User: The target is a cupin domain protein from Planctomycetia.

Target sequence: MSEHNFQIRQLSDELQPPESGKQNVVLTDDDNTKVVLFAFAAGDGLKEHVAPLPAIIQIIKGEAELTVGEETVAGKPGTWIQMAAKTPHSIKASTPLVMLLTLLK

Starting nanobody, numbered sequentially along the chain: EVQLVESGGGVVQPGGSLRLSCAASGSTISNYNMYWYRQAAGIERELIATILNNGSTIYVDSVKGRFTISRDNSENTMYLQMNSLRAEDTGLYYCAADRGDPGDYDDYWGQGTLVTVSS

The predicted pose of the binder on its target:
């Protein structure tokens, strides 16, 4: 946890998509939020699943096919998805992908 | 890592019941979120039921009240009790698991078990 009242990050600089698989870095994990930056190789992603917390997904770089509830989304930079706790969702990278996940505690 | 094997699929009449099992090895299931998915012919695999590591359960609307997910940590096995089965429940049923932590996220899958509901 940072001892400052704020953090400033350039998300496109924090993590690069690997040649295969996925990587992530936890940016914040405090009493109020958990924020994780993901990077995926094309073809990788996260299976359809649920999380116990409300969440926000933001695409930073690349393109993805996402599902949220029963909706299918063609994700691109600037795509922003807010979902209630326990909403089913999936992500599959179409290109090398960088994605920000914010969980609201 | 955990390995998952489903069993219990079969042919059943509409209105009937089946209980599917998902036996786990390599790790104890108590630390995992676990899931049931189904895949009908020509349709993408869909999540139908979840049991979180804290015991909370979540169902899609089409199975609420008919299906019950549960687990037995002493047998390292997750179950899906399927009642009041309908023709549209026909498909391959898969179990899956993850640790539910975005900072350390890997997923594990079984090979599927077939359920056919027909008269």
């Amino acid at each position: 946890m940072s001892e400052h009242n704020f953090q400033i990050r350039q998300l496109s600089d924090e993590l690069q998509p690997p040649e295969s698989g996925k990587q992530n870095v936890v940016l914040t994990d405090d009493d109020n939020t958990k924020v994780v930056l993901f990077a995926f190789a094309a073809g990788d992603g996260l299976k359809e699943h649920v999380a116990p917390l409300p969440a926000i997904i933001q695409i930073i770089k690349g393109e993805a096919e996402l599902t949220v509830g029963e909706e299918t989304v063609a994700g691109k930079p600037g795509t922003w998805i807010q979902m209630a706790a326990k909403t089913p969702h999936s992500i599959k990278a179409s290109t090398p992908l960088v994605m920000l996940l914010t969980l609201l505690k | 890592e955990v390995q998952l094997v489903e069993s219990g699929g079969g042919v059943v009449q509409p209105g009937g019941s089946l209980r599917l099992s998902c036996a786990a090895s390599g790790s104890t299931i108590s630390n995992y979120n676990m899931y049931w998915y189904r895949q009908a012919a020509g349709i993408e695999r869909e999540l139908i039921a979840t049991i979180l590591n804290n015991g909370s359960t979540i169902y899609v609307d089409s199975v609420k009240g008919r299906f019950t997910i549960s687990r037995d940590n002493s047998e390292n096995t997750m179950y899906l009790q399927m009642n009041s089965l309908r023709a549209e429940d026909t498909g391959l049923y898969y179990c899956a698991a993850d640790r539910g932590d975005p900072g350390d996220y890997d997923d594990y899958w079984g090979q599927g078990t077939l359920v056919t509901v027909s008269s």

Expert: The structures and binding outcomes here all come from prediction, not measurement.

User: Is any binding penalty predicted from p.Asp101Asn + p.Asp107Gln in the binder?

Expert: Yes, a penalty. In the starting CDR3, Asp101 forms a salt bridge with target Lys34, and Asp107 lies against target Lys47. The mutant cannot be placed reliably, perhaps because both lysines lose a negative neighbour.

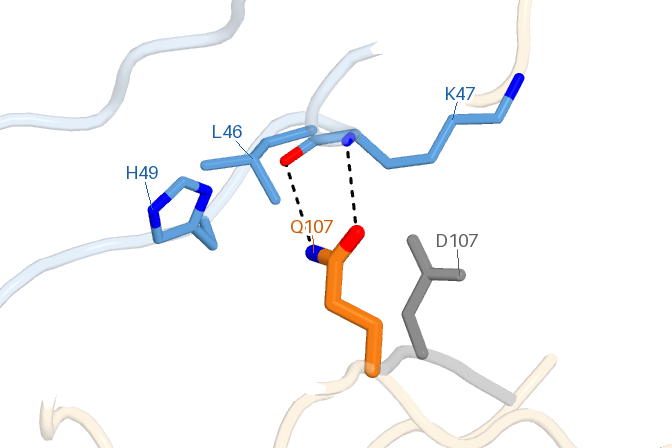
The p.Asp107Gln edit, with the old side chain gray, the new one orange, and target Leu46, Lys47 and His49 blue. Only one of the repeated predictions is pictured each time, with dashes for its possible hydrogen bonds; the text counts only contacts that most of the models share.

User: Is the p.Leu52Phe version predicted to bind better than the running best?

Expert: No, it is modelled as a poorer binder. Leu52 in CDR2 rests against target Pro52. With phenylalanine the binding mode is uncertain; the ring may fit that spot less well.

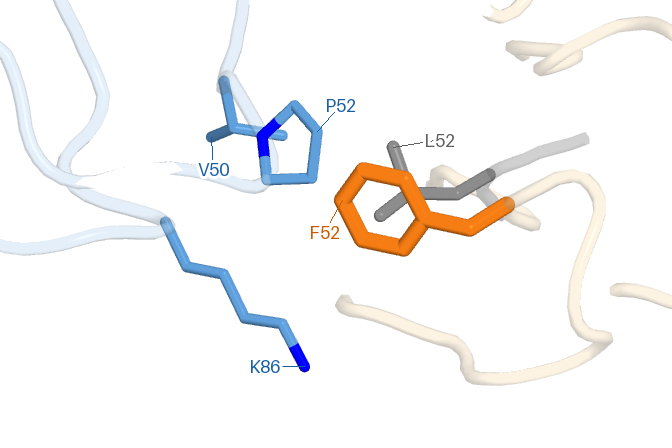
The p.Leu52Phe edit with target Val50, Pro52 and Lys86.

User: How does p.Ile58Thr stack up against the running best?

Expert: Ahead of it in predicted binding, so it becomes the running best. Ile58 in CDR2 touches target Lys86, whereas the smaller, more polar threonine has no consistent partner. The contacts do not explain the gain.

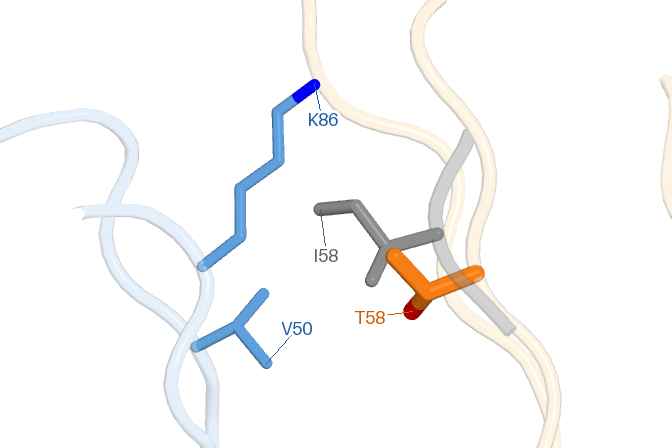
The p.Ile58Thr edit with target Val50 and Lys86.

User: Tell me whether p.Tyr35Thr + p.Leu52Asn + p.Tyr105Arg gains or loses affinity.

Expert: It loses a great deal of predicted affinity. Binder Tyr35 in CDR1 meets target His49, binder Leu52 meets target Pro52, and Tyr105 in CDR3 covers target Phe38, Leu46 and His49. No dependable complex emerges, plausibly because so much nonpolar packing goes at once.

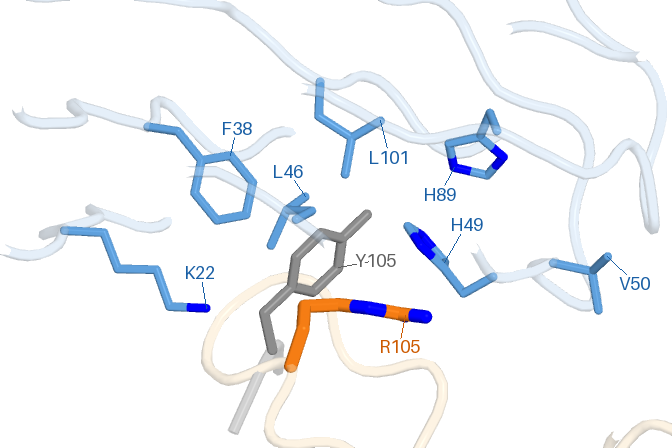
The p.Tyr105Arg edit with target residues including Phe38, Leu46 and His49.

User: In the model, does p.Asp107Arg tighten or loosen the complex?

Expert: It loosens the modelled complex greatly. In the running best, Asp107 makes a salt bridge with target Lys47. Arginine reverses the charge, probably turning attraction into repulsion, and the binder's position becomes uncertain.

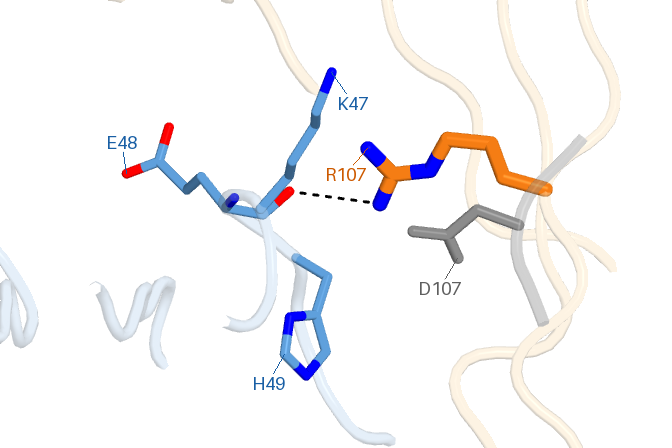
The p.Asp107Arg edit with target Lys47, Glu48 and His49.

User: Any binding penalty from p.Gly103Tyr?

Expert: Yes, a large predicted penalty. Gly103 in CDR3 only grazes target Lys34, and the mutant has no reliable placement. A bulky ring may crowd the site or distort the loop.

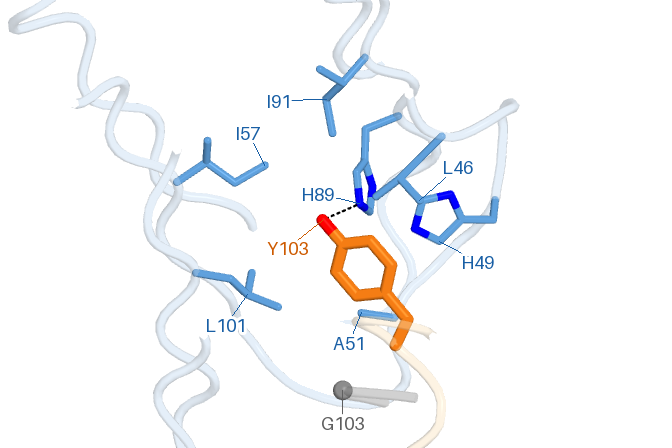
The p.Gly103Tyr edit with target residues including Leu46, His49 and Leu101.

User: Is the p.Pro102Ile version a better binder than the running best?

Expert: No, it is predicted to be far poorer. Pro102 in CDR3 sits against target Leu103, while isoleucine's contacts are uncertain. Both are nonpolar, which suggests that proline's shape or backbone restraint matters.

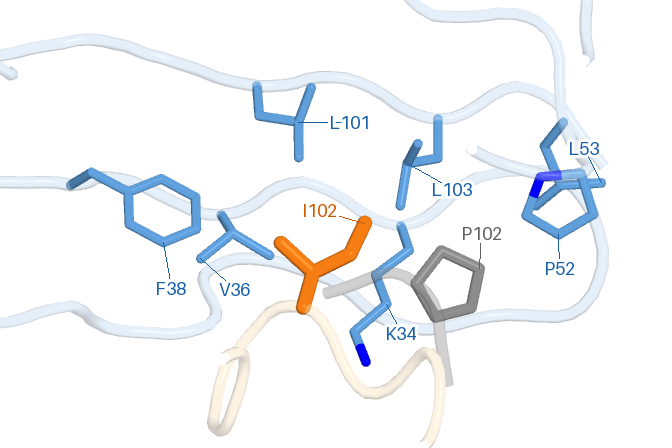
The p.Pro102Ile mutant laid onto the earlier design's pose, with target residues including Val36, Phe38, Leu101 and Leu103.

User: How does p.Ser56Asn + p.Asp104Glu compare with the running best?

Expert: It falls behind on predicted binding. Ser56 in CDR2 hydrogen-bonds to target Lys86, and Asp104 in CDR3 has no stable target contact. Both side chains grow, but without a trustworthy pose neither edit can be singled out.

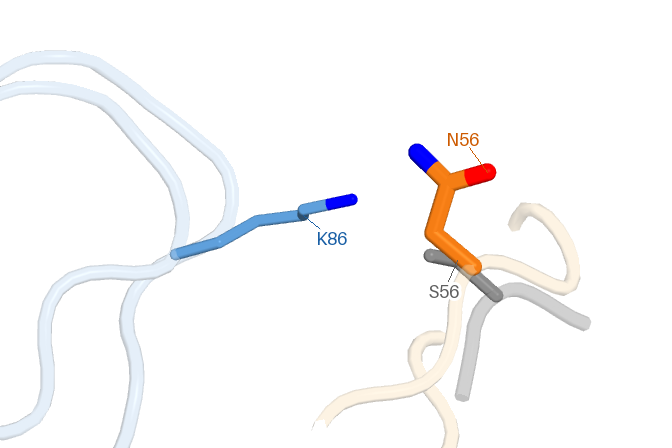
The p.Ser56Asn edit with target Lys86.

User: Does p.Asp101Asn alone gain or lose affinity?

Expert: It loses predicted affinity heavily. Asparagine keeps roughly the shape of binder Asp101 but cannot form its salt bridge with target Lys34, and no clear binding mode remains. The charge itself therefore seems important.

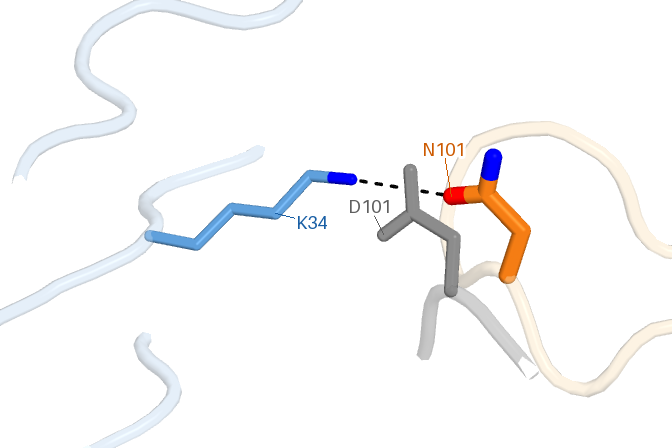
The p.Asp101Asn edit with target Lys34.

User: Does p.Thr50Val + p.Gly103Tyr + p.Tyr105His tighten or loosen the modelled complex?

Expert: It loosens it in the model. Thr50 in CDR2 touches target Val50, binder Gly103 brushes target Lys34, and binder Tyr105 lies across target Phe38, Leu46 and His49. The new contacts are unresolved. Tyrosine at 103 is unfavorable alone and may contribute here.

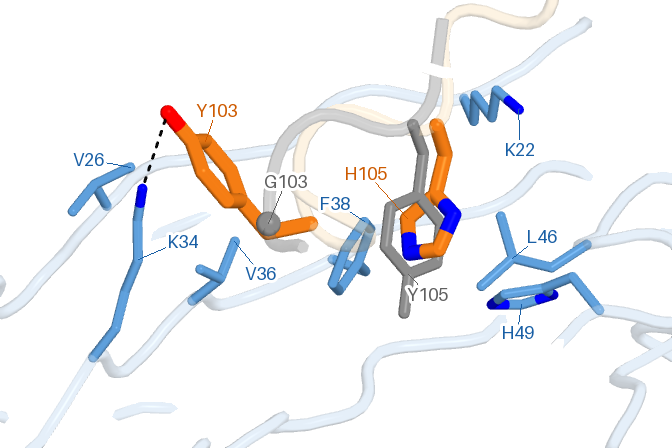
The p.Gly103Tyr + p.Tyr105His edits with target residues including Lys34, Phe38, Leu46 and His49.

User: Any binding penalty from p.Ser56Asp + p.Tyr105Trp?

Expert: None; it is a large predicted bonus, and both edits join the running best. Binder Asp56 replaces serine's hydrogen bond to target Lys86 with a salt bridge. Binder Trp105 keeps target Leu46 and His49 and trades Phe38 for Lys22, while binder Pro102 gains target Val36 and Phe38. Charge pairing and broader packing could both help.

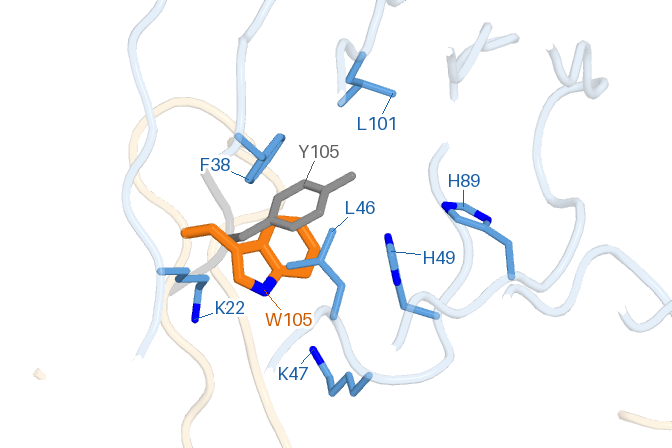
The p.Tyr105Trp edit with target residues including Lys22, Phe38, Leu46 and His49.

User: Is the p.Asn54Val + p.Pro102Glu + p.Asp104Asn version a better binder than the running best?

Expert: No, it is a much poorer one in the prediction. Binder Asn54 and Asp104 only skim target Pro52 and Asn24, respectively, but binder Pro102 nestles among target Val36, Phe38, Leu101 and Leu103. A charge on that greasy patch is a likely cost, though the edits come together and the new pose is unreliable.

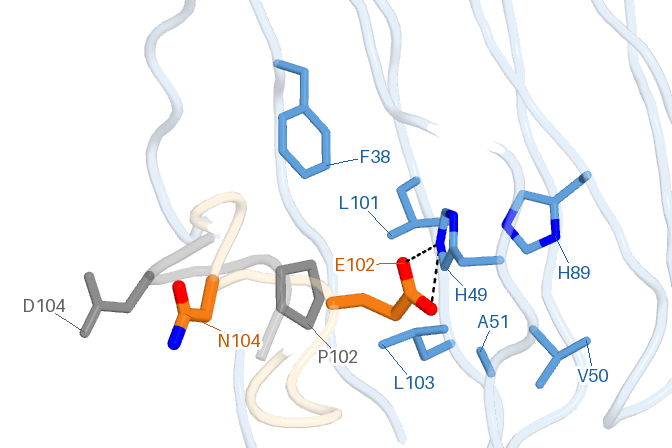
The p.Pro102Glu + p.Asp104Asn edits with target residues including Phe38, Leu101 and Leu103.

User: How does p.Leu52Ile stack up against the running best?

Expert: Behind it in predicted binding. Either side chain reaches target Pro52, so the contacts give no reason. Since phenylalanine also falls short, leucine's particular shape may suit this position.

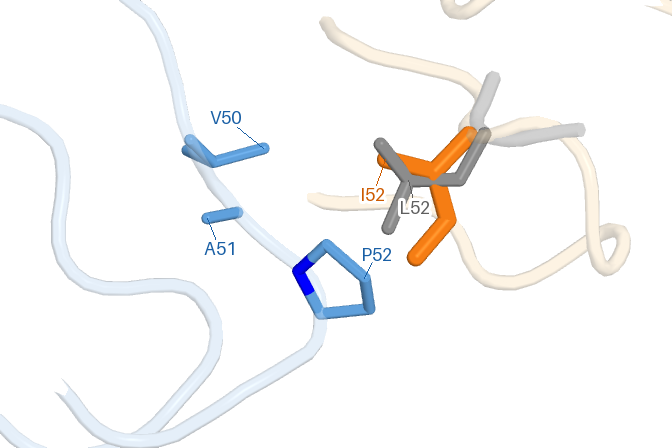
The p.Leu52Ile edit with target Val50, Ala51 and Pro52.

User: Tell me whether p.Tyr35Arg + p.Asn54Ile + p.Asp56Ser gains or loses affinity.

Expert: Its predicted affinity drops sharply. Binder Tyr35 lies against target Lys47 and His49; arginine hydrogen-bonds to the target's Glu48 backbone but puts a positive charge beside Lys47. Binder Ile54 moves from near target Pro52 to Val50 and Pro88, and binder Ser56 gives up the salt bridge to target Lys86. The pose shifts, separating framework Tyr37 from target Lys47 and Glu48, and framework Leu47 from Glu48. Poorer charge matching is a plausible cause.

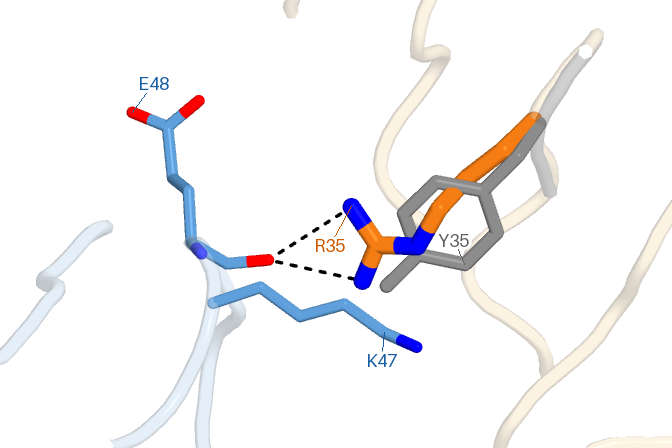
The p.Tyr35Arg edit with target Lys47 and Glu48, the old binder laid onto the new pose.

User: In the model, does p.Thr58Val + p.Gly103Thr + p.Trp105Thr tighten or loosen the complex?

Expert: It tightens the modelled complex and becomes the running best. Binder Thr58 by now touches target Lys86, and valine adds target Val50. Binder Thr103 meets target Asn24 and Val36, with a backbone hydrogen bond to Asn24. Binder Thr105 keeps target Lys22 and Leu46 but loses His49, and binder Pro102 loses target Val36, Phe38 and Leu101. The gains apparently outweigh the losses, though no single edit can be credited.

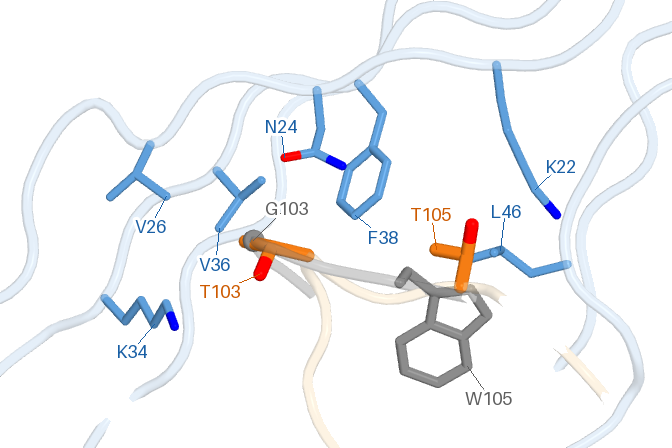
The p.Gly103Thr + p.Trp105Thr edits with target residues including Lys22, Asn24, Val36 and Leu46.

User: Any binding penalty from p.Tyr35Asp?

Expert: Yes, a heavy one is predicted. The tyrosine ring spans target Lys47 and His49, whereas the short aspartate holds neither. Binder Asp98 and Asp107 also lose a salt bridge and packing, respectively, with target Lys47, and binder Thr105 leaves target Leu46. The ring may help position the lysine for its acidic partners.

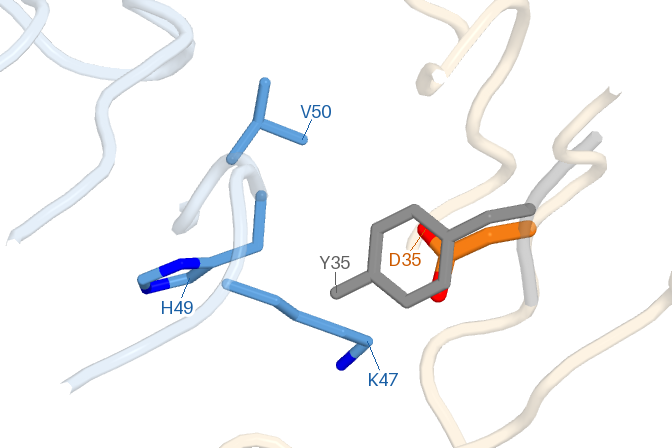
The p.Tyr35Asp edit with target Lys47, His49 and Val50.

User: Is the p.Asp56Glu + p.Asp107Trp version a better binder than the running best?

Expert: No, it is computed to be far poorer. Binder Glu56 preserves the salt bridge to target Lys86, but binder Trp107 abandons target Lys47 for His49. Binder Tyr35 and Asp98 lose Lys47 too. That points to position 107, although the edit is not isolated.

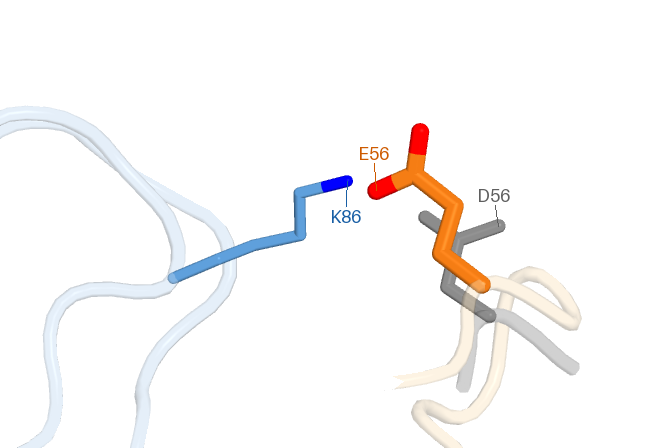
The p.Asp56Glu edit with target Lys86.

User: How does p.Thr50Val + p.Thr105Val + p.Asp107Pro compare with the running best?

Expert: Far behind it on predicted binding. Both valines keep the threonines' target partners: Val50 for the first, Lys22 and Leu46 for the second. Binder Pro107 loses the salt bridge to target Lys47, which again parts from binder Tyr35 and Asp98. Disruption of that cluster is the likeliest explanation.

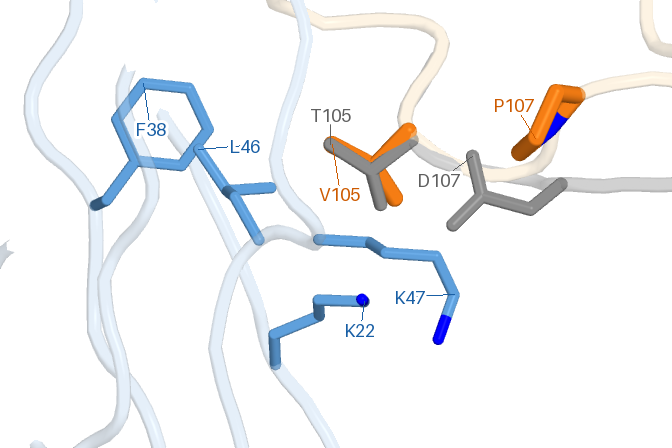
The p.Thr105Val + p.Asp107Pro edits with target Lys22, Phe38, Leu46 and Lys47.

User: Which design is best overall?

Expert: The one carrying p.Ser56Asp + p.Ile58Val + p.Gly103Thr + p.Tyr105Thr relative to the start. It is predicted to bind far better than the starting nanobody, with a confidently modelled interface.

Its sequence: EVQLVESGGGVVQPGGSLRLSCAASGSTISNYNMYWYRQAAGIERELIATILNNGDTVYVDSVKGRFTISRDNSENTMYLQMNSLRAEDTGLYYCAADRGDPTDTDDYWGQGTLVTVSS

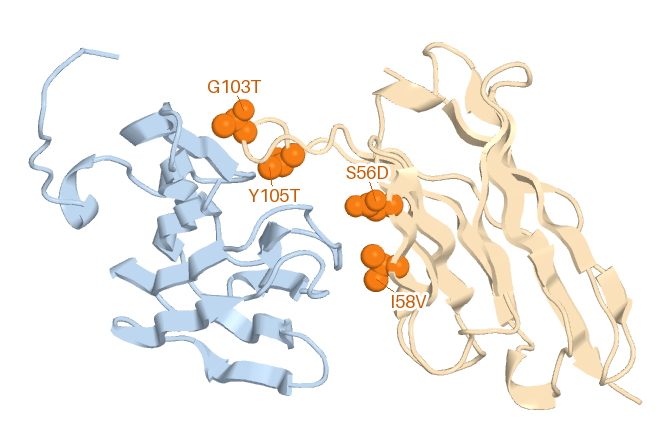
The final complex, with the target pale blue, the binder pale orange, and side chains that differ from the start as orange spheres.

User: What does this target want from a binder?

Expert: The predictions favor acidic side chains facing the target's lysines: binder Asp98 and Asp107 at Lys47, Asp101 at Lys34, and Asp56 at Lys86. Target Lys47 is also flanked by the binder's aromatic Tyr35, Tyr37 and Trp109, and an extra acid is no substitute for the ring at 35.

On nonpolar surfaces they favor particular shapes: binder Leu52 against target Pro52, and binder Pro102 against target Leu103. Binder Val58, Thr103 and Thr105 do well as a compact set, so position 105 need not be aromatic in that company.

They disfavor neutralizing binder Asp101, reversing the charge of Asp107, putting a bulky ring at 103, and replacing Leu52 or Pro102, even with the other nonpolar residues tried.